Side-chain substitutions in a minibinder against a bacterial ACT domain-containing protein

The target is a bacterial ACT domain-containing protein with the sequence: MDKLIITVLGKDRPGIIAATAKSLFDLNCNLENVNQVILQNQFSGIFIVLPPPELSLNTVKTTLEKDLADTGIYIHVNLADTAPNGNGKGEGENFIITTIGPDQKGLVAKFTRIIADANVNVTNLRAVFKGGDTPGANIMVYEVLITPDTDQKALFSALRDKAAGLGLDVSIQHKNIFQAINKI

The starting minibinder has the sequence: SAALRMLQQIKSLLIHMDGRFAELVDDRRASEIPAALEQFKARLREIMKDSGEEELLRHVLELMDNIAAAEIKQGRENEELRRRYFGNN

A model of the two together, with the target as the first chain:
């Protein structure tokens, strides 16, 4: 059974993920993954779901459109491609890049430029501010998908050098190791 | 999957674009955001050129416009606060 990829775009509003997940649950879909970013009050989310055998893509799209009825929200549905294409394995591995240090403007642009120059995609980004009256520390977490074609050693060296030049600590870990270390 | 890779590239582009706009706002160069936006739009069209996803392209372009407008607005507000509390420097 092929997975579905559901893209949700539009103005961010409370409960987009919850409403999307509820609609998918009501359609007997298993939600396997959500990968989203909110940029300047704009939501971009990718939902990976396993549908029941008889569910059509059109039914998924129209149900979500109804349940998320808002002129600013766009729903797009693809099948996850399962066709044999000659490179059916080794699509890449996920790494987590964490930077910790003084809050500085332009950090995202500086680090994502290095990642993009290596032809690597950032698949998720989040900022963790300490908040309150604690000065200055900023934690940035970049999830990246690194394919076999990438010179990993050169990329990681460039990230570490940039962090050092900015006075930041950096950690780079395979996602599976990151999840095991940070498991609650 | 080719569709998933394209969607991840689009998301990566949006993250990078917003980071660049924030840098321009920080540098008091928000007036350069429209030109930078057009460069990112050209990159988006390149990512999607053989996809056949014209409706998706249109909505991503609209999302990009909205992000840019919000960053330009932030830059203006920052300049007004600076003027009010610190003079024209």
């Amino acid at each position: 059974m092929d997975k579905l990829i559901i893209t949700v775009l539009g103005k961010d509003r409370p409960g987009i993920i919850a409403a999307t997940a509820k609609s998918l649950f009501d359609l007997n879909c298993n939600l396997e993954n959500v990968n989203q970013v909110i940029l300047q009050n704009q939501f971009s989310g990718i939902f990976i779901v396993l549908p029941p055998p008889e569910l059509s893509l059109n039914t998924v799209k129209t149900t979500l459109e109804k349940d998320l009825a808002d002129t600013g929200i766009y729903i797009h549905v693809n099948l996850a491609d399962t066709a044999p294409n000659g490179n059916g394995k080794g699509e890449g591995e996920n790494f987590i890049i964490t930077t910790i240090g003084p809050d500085q403007k332009g950090l995202v642009a500086k680090f994502t430029r290095i990642i993009a120059d290596a032809n690597v995609n950032v698949t998720n980004l989040r900022a963790v501010f300490k908040g309150g009256d604690t000065p200055g520390a900023n934690i940035m977490v970049y999830e990246v998908l690194i394919t076999p074609d990438t010179d990993q050693k050169a990329l990681f060296s460039a990230l570490r050098d940039k962090a050092a030049g900015l006075g930041l600590d950096v950690s780079i870990q395979h996602k599976n190791i990151f999840q095991a270390i940070n498991k609650i | 999957s080719a569709a998933l890779r394209m969607l991840q590239q689009i998301k990566s582009l949006l993250i990078h674009m917003d980071g660049r706009f924030a840098e321009l706002v920080d540098d008091r160069r928000a007036s350069e955001i429209p030109a930078a936006l057009e460069q990112f739009k050209a990159r988006l069209r390149e990512i999607m050129k053989d996809s056949g996803e014209e409706e998706l392209l249109r909505h991503v372009l609209e999302l990009m416009d909205n992000i840019a407008a919000a960053e330009i607005k932030q830059g203006r507000e920052n300049e007004e606060l600076r003027r009010r509390y610190f003079g024209n420097n």

All structures here are computed, and every binding outcome is a prediction drawn from a modelled interface rather than a measurement.

The starting sequence is the first template. L4T likely disfavors complex formation. L4, in the binder's first helix, lies against I5 and I48 of the target, and with threonine no reliable bound structure emerges. A shorter, partly polar side chain probably covers these two isoleucines less well. Leucine stays.

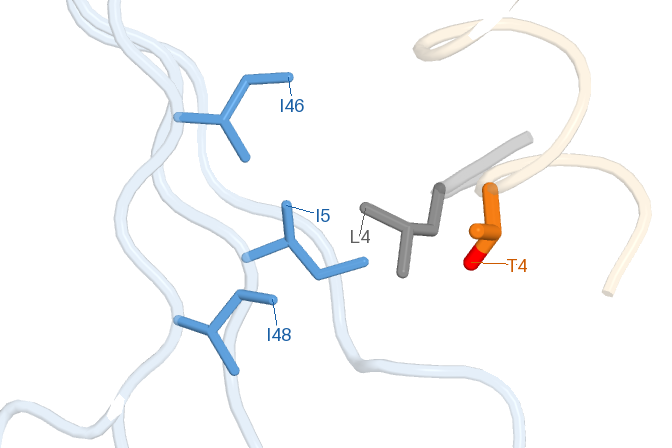
L4T, overlaid on the template's pose near target I5, I46 and I48, with the old side chain gray, the new one orange and target residues blue. Dashes in these pictures mark polar contacts in a single prediction; some don't hold up in repeat predictions, and the text doesn't count them.

The predicted effect of L63T on binding is essentially null. L63, in the binder's third helix, rests against target G10 and Q42. The threonine design cannot be placed on the target with confidence, so the result says little about whether those contacts are dispensable. The template is unchanged.

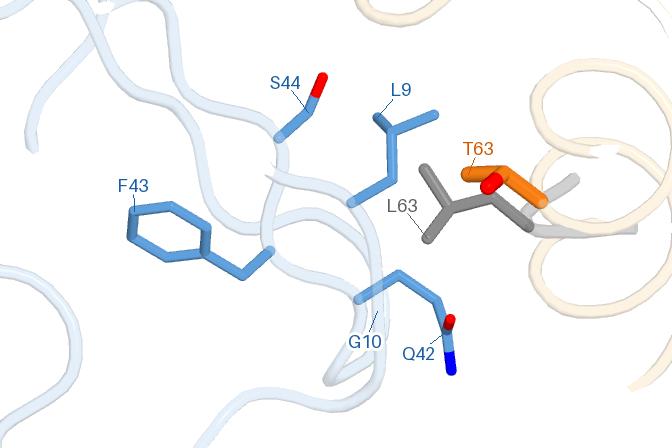
L63T beside target L9, G10, Q42, F43 and S44.

With A3V, predicted binding stays about where it is. The binder's A3 touches target N78. Valine adds two methyl groups, but the design's pose is too uncertain to show whether they find a partner, and alanine is kept.

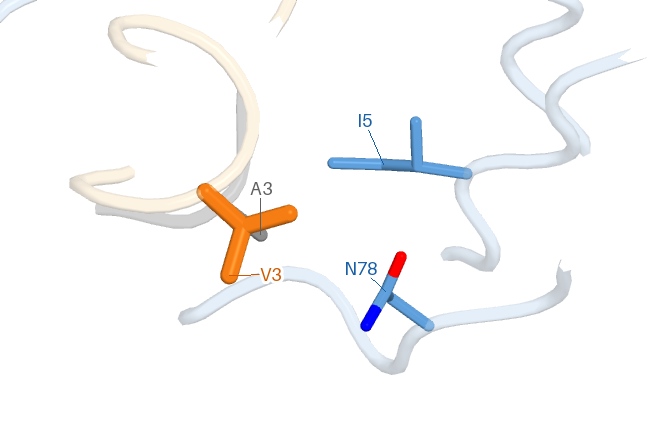
A3V beside target I5 and N78.

Modelling of E71R gives improved binding to the target. E71, in the binder's third helix, both touches and hydrogen-bonds to target Q40. Arginine keeps the contact but not the bond, so the contacts do not explain the gain. Its longer reach or opposite charge may suit the surroundings better. This design becomes the template.

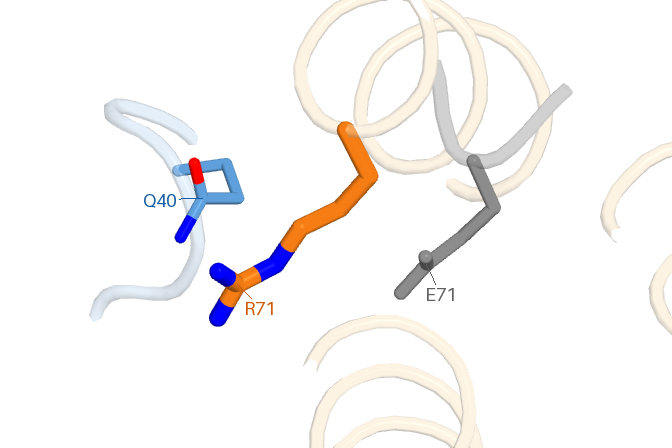
E71R beside target Q40.

L4Q likely disfavors complex formation by a wide margin. The binder again gives up the leucine that meets target I5 and I48, and again no dependable pose results. Glutamine is long enough to replace leucine, but the isoleucine side chains offer its amide no hydrogen bonds. Together with L4T, this suggests that the site needs a nonpolar partner, and L4 remains.

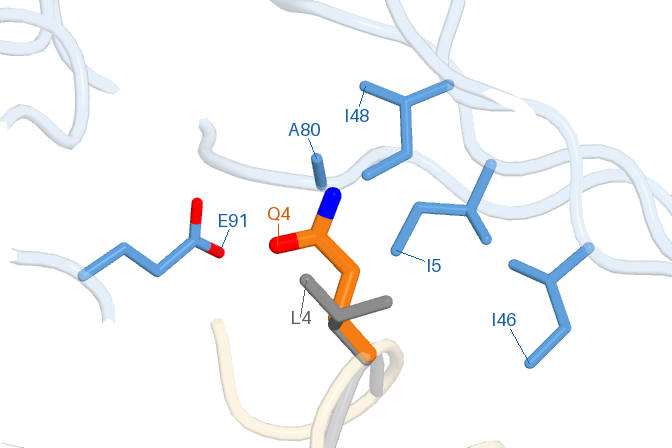
L4Q, overlaid on the template's pose near target I5, I46, I48, A80 and E91.

The predicted effect of H59R on binding is unfavorable. H59, in the binder's third helix, sits against target Y74. Arginine exchanges a compact ring for a long, flexible, charged chain, which may fit the tyrosine less well, although the modelled complex is too uncertain to confirm this. Histidine is retained.

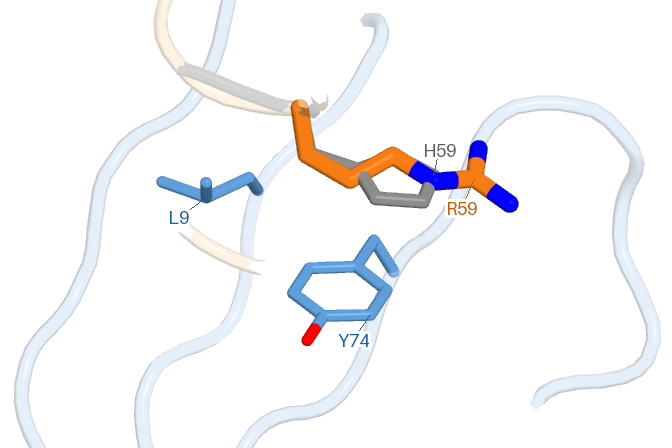
H59R, overlaid on the template's pose near target L9 and Y74.

With E23Q, predicted binding gets worse. In the template, E23 of the binder's first helix contacts target G106 and V108 and hydrogen-bonds to the V108 backbone. Glutamine is nearly the same size but neutral, and a carboxylate is generally the stronger acceptor for a backbone NH. The lost charge is thus a plausible cause, though this design also lacks a trustworthy pose. E23 stays.

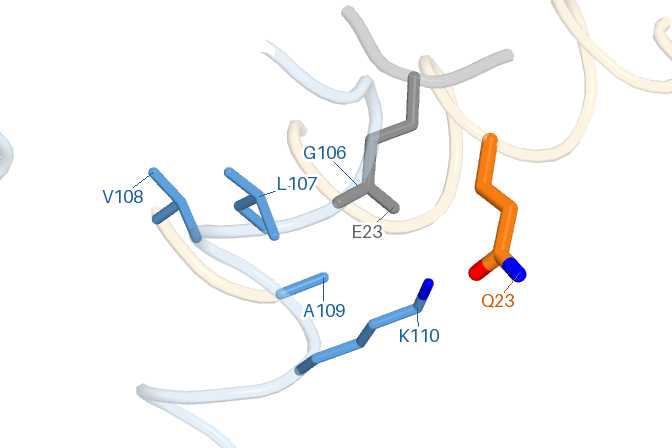
E23Q beside the target segment from G106 to K110.

Modelling of Q9M gives severely impaired binding. Q9, in the binder's first helix, only grazes target N121, and the methionine design finds no convincing placement. So marginal a contact does not account for so large an effect. The template keeps glutamine.

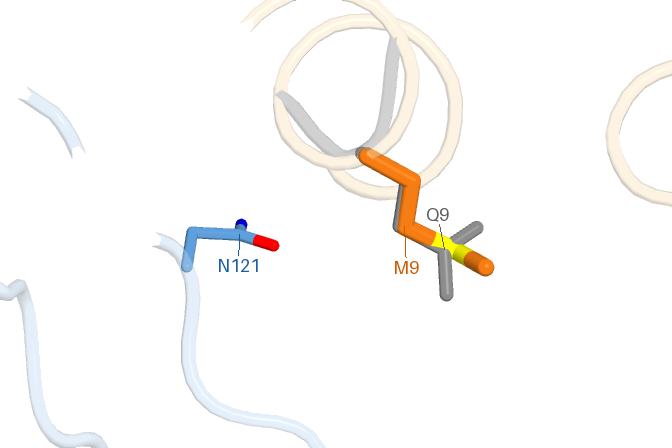
Q9M, overlaid on the template's pose near target N121.

K11Q likely favors complex formation, and strongly. K11, in the binder's first helix, lies along target N35, Q36 and V37, with hydrogen bonds to N35 and the backbone of T123. Glutamine keeps the V37 contact, reaches I46 and hydrogen-bonds to both the side chain and the backbone of target S44. Elsewhere, binder N66 gains a hydrogen bond to target Q42. An amide can both donate and accept, and it probably costs less to bury beside valine and isoleucine than a charged amine does. The design becomes the template.

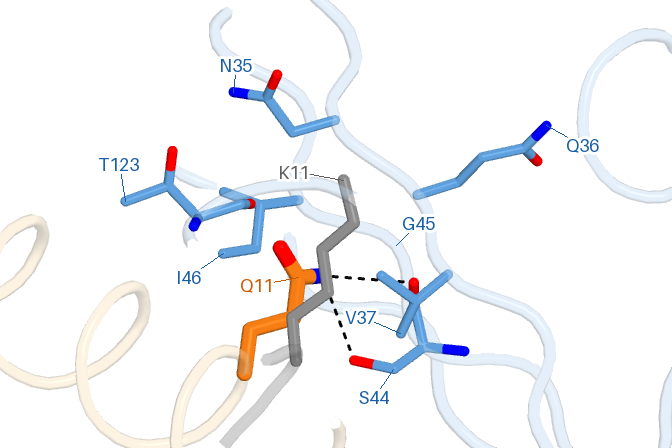
K11Q among target N35, Q36, V37, S44, G45, I46 and T123.

The predicted effect of H16Q on binding is favorable. Histidine and glutamine at this position of the binder's first helix both touch target A116. The new interaction is some way off, between the backbone of binder D26 and target K105. The more flexible side chain may let the helix settle differently, but the local contacts show no clear cause. Q16 joins R71 and Q11 in the template.

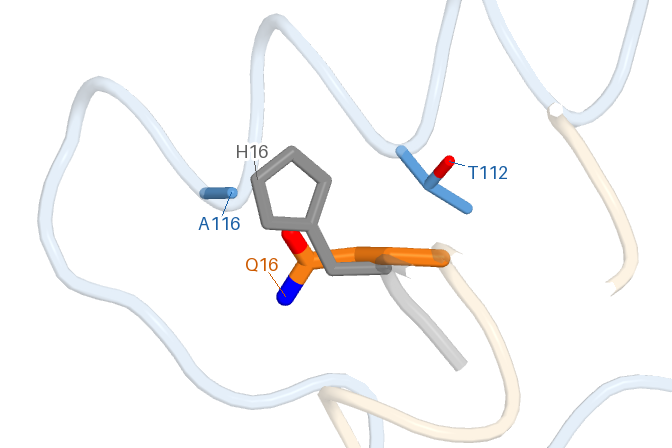
H16Q beside target T112 and A116.

With R20E, predicted binding remains much the same. The binder's R20 lies near the like charge of target R113, whereas glutamate avoids that pairing and touches target A109. Binder Q16 gains contacts with target T112 and V122, and binder E23 bonds to the backbone of target L107, while the bond from binder D26 to target K105 disappears. Either these changes offset one another or the apparent repulsion costs little. R20 is kept.

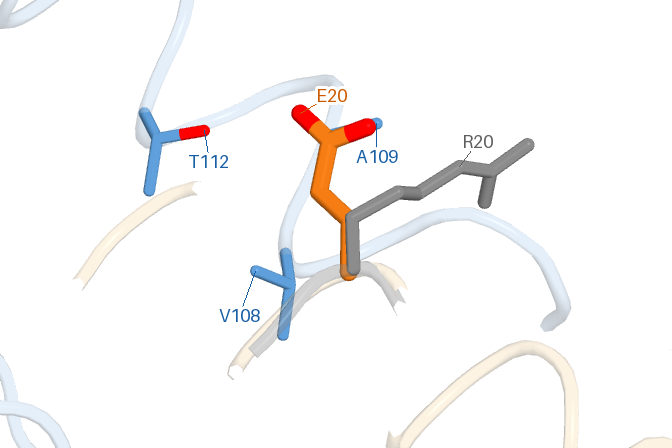
R20E near target V108, A109 and T112, with the old binder overlaid on the new pose.

Modelling of Q74E gives practically unaltered binding. The binder's Q74, in its third helix, has no consistent contact with the target, and glutamate merely brushes target Q40. The added charge seems too peripheral to matter, and the template stands.

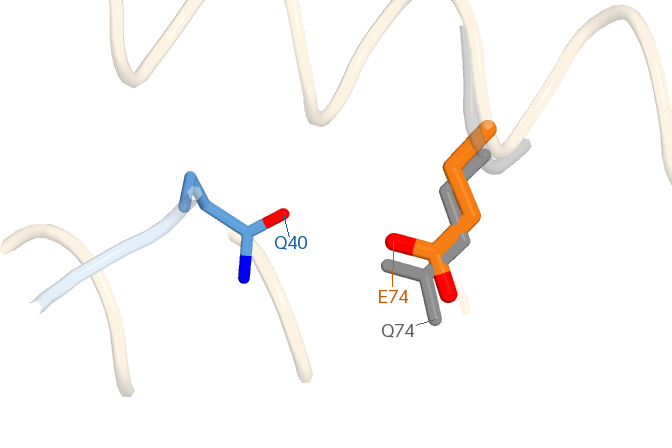
Q74E beside target Q40.

E55V likely disfavors complex formation. E55, in the binder's third helix, lies against target Y74. Valine still touches the tyrosine, but the distant bond between binder D26 and target K105 is lost. That bond also disappears with R20E at no evident net cost, so it is a doubtful explanation. A short, β-branched residue may cover the ring less well or suit the helix less than glutamate, which is retained.

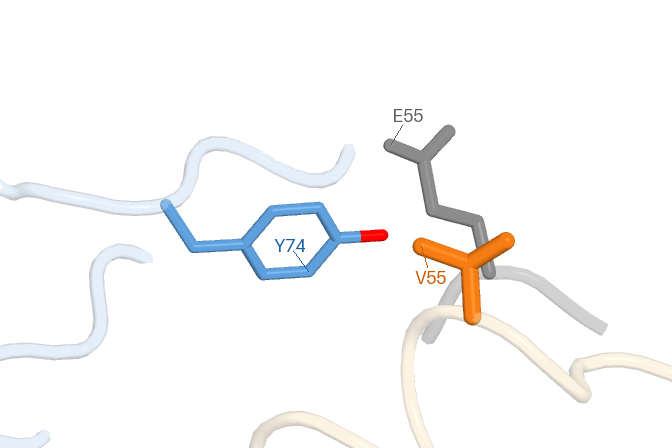
E55V beside target Y74.

The predicted effect of A3E on binding is close to null. Glutamate keeps alanine's contact with target N78 and extends to target I5, while binder L7 picks up target I46. These extra contacts bring no clear benefit. As with A3V, the position appears tolerant of a larger residue, and alanine stays.

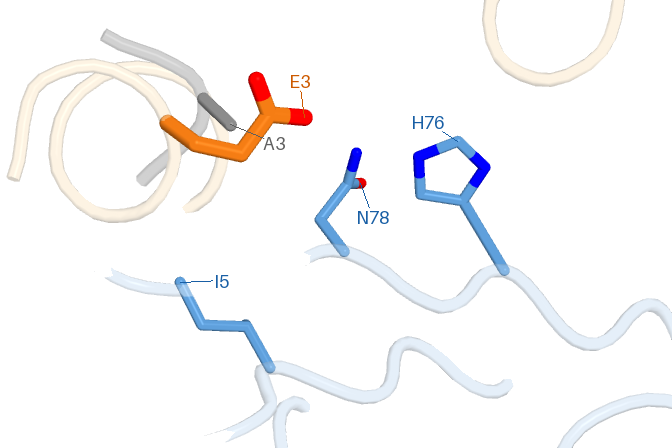
A3E beside target I5, H76 and N78.

With H59F, predicted binding gets worse. Phenylalanine touches target Y74 just as histidine does. Binder L7 gains a contact with target T7 and binder Q16 with target T112 and V122, while the bond from binder D26 to target K105 is lost. These shifts do not clearly explain the decline. Since arginine also fares worse here, neither a ring nor polarity alone seems sufficient, and the site may prefer histidine's small, polar ring. H59 remains.

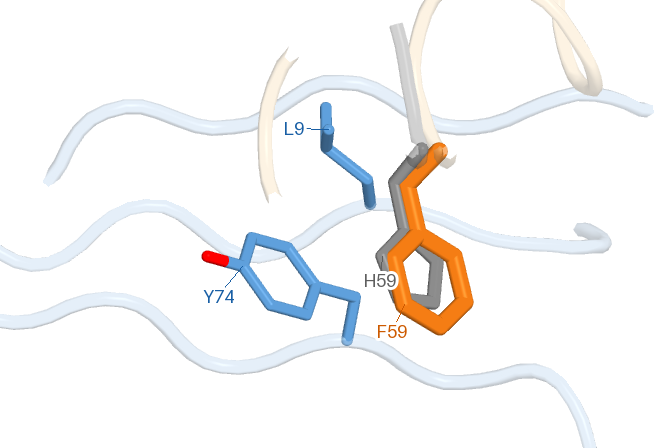
H59F beside target L9 and Y74.

The best design overall carries K11Q, H16Q and E71R. It has a confidently modelled interface and is predicted to bind far better than the starting minibinder. Its sequence is: SAALRMLQQIQSLLIQMDGRFAELVDDRRASEIPAALEQFKARLREIMKDSGEEELLRHVLELMDNIAAARIKQGRENEELRRRYFGNN

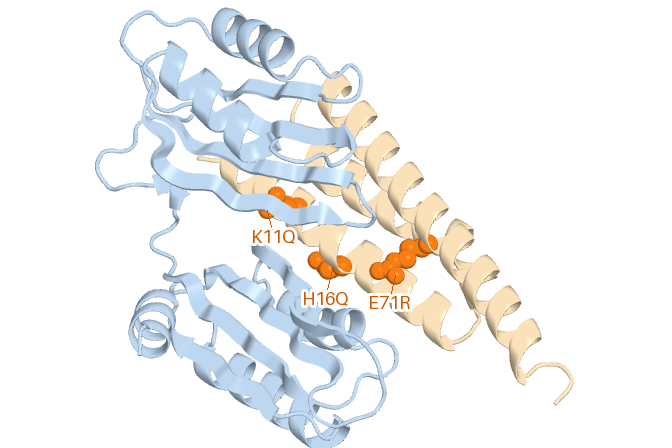
The final complex, with the target pale blue, the binder pale orange and the side chains that differ from the start as orange spheres.

Against this target, the predictions favor a first helix that combines nonpolar contacts with well-placed polar groups. Binder L4 covers target I5 and I48, and position 11 does best with a neutral amide that bonds to target S44 beside V37 and I46. Glutamine is also preferred at binder positions 9 and 16, for less evident reasons, and glutamate at 23, near target G106 and A109. In the third helix, the predictions favor E55 and H59 against target Y74, and R71 against target Q40.

Other modelled contacts are untested by substitution. Binder I15 meets target V37, V122 and L125, binder D27 forms a salt bridge with target K105, and binder E53 hydrogen-bonds to target H76 and N78. Binder L56 lies against target Y74 and H76, while binder N66 and I67 engage target Q42.

The substitutions tried at binder positions 3, 20, 63 and 74 make little predicted difference. The predictions weigh most heavily against glutamine at position 4 and methionine at 9, and also against threonine at 4, a neutral amide at 23, valine at 55, and arginine or phenylalanine at 59.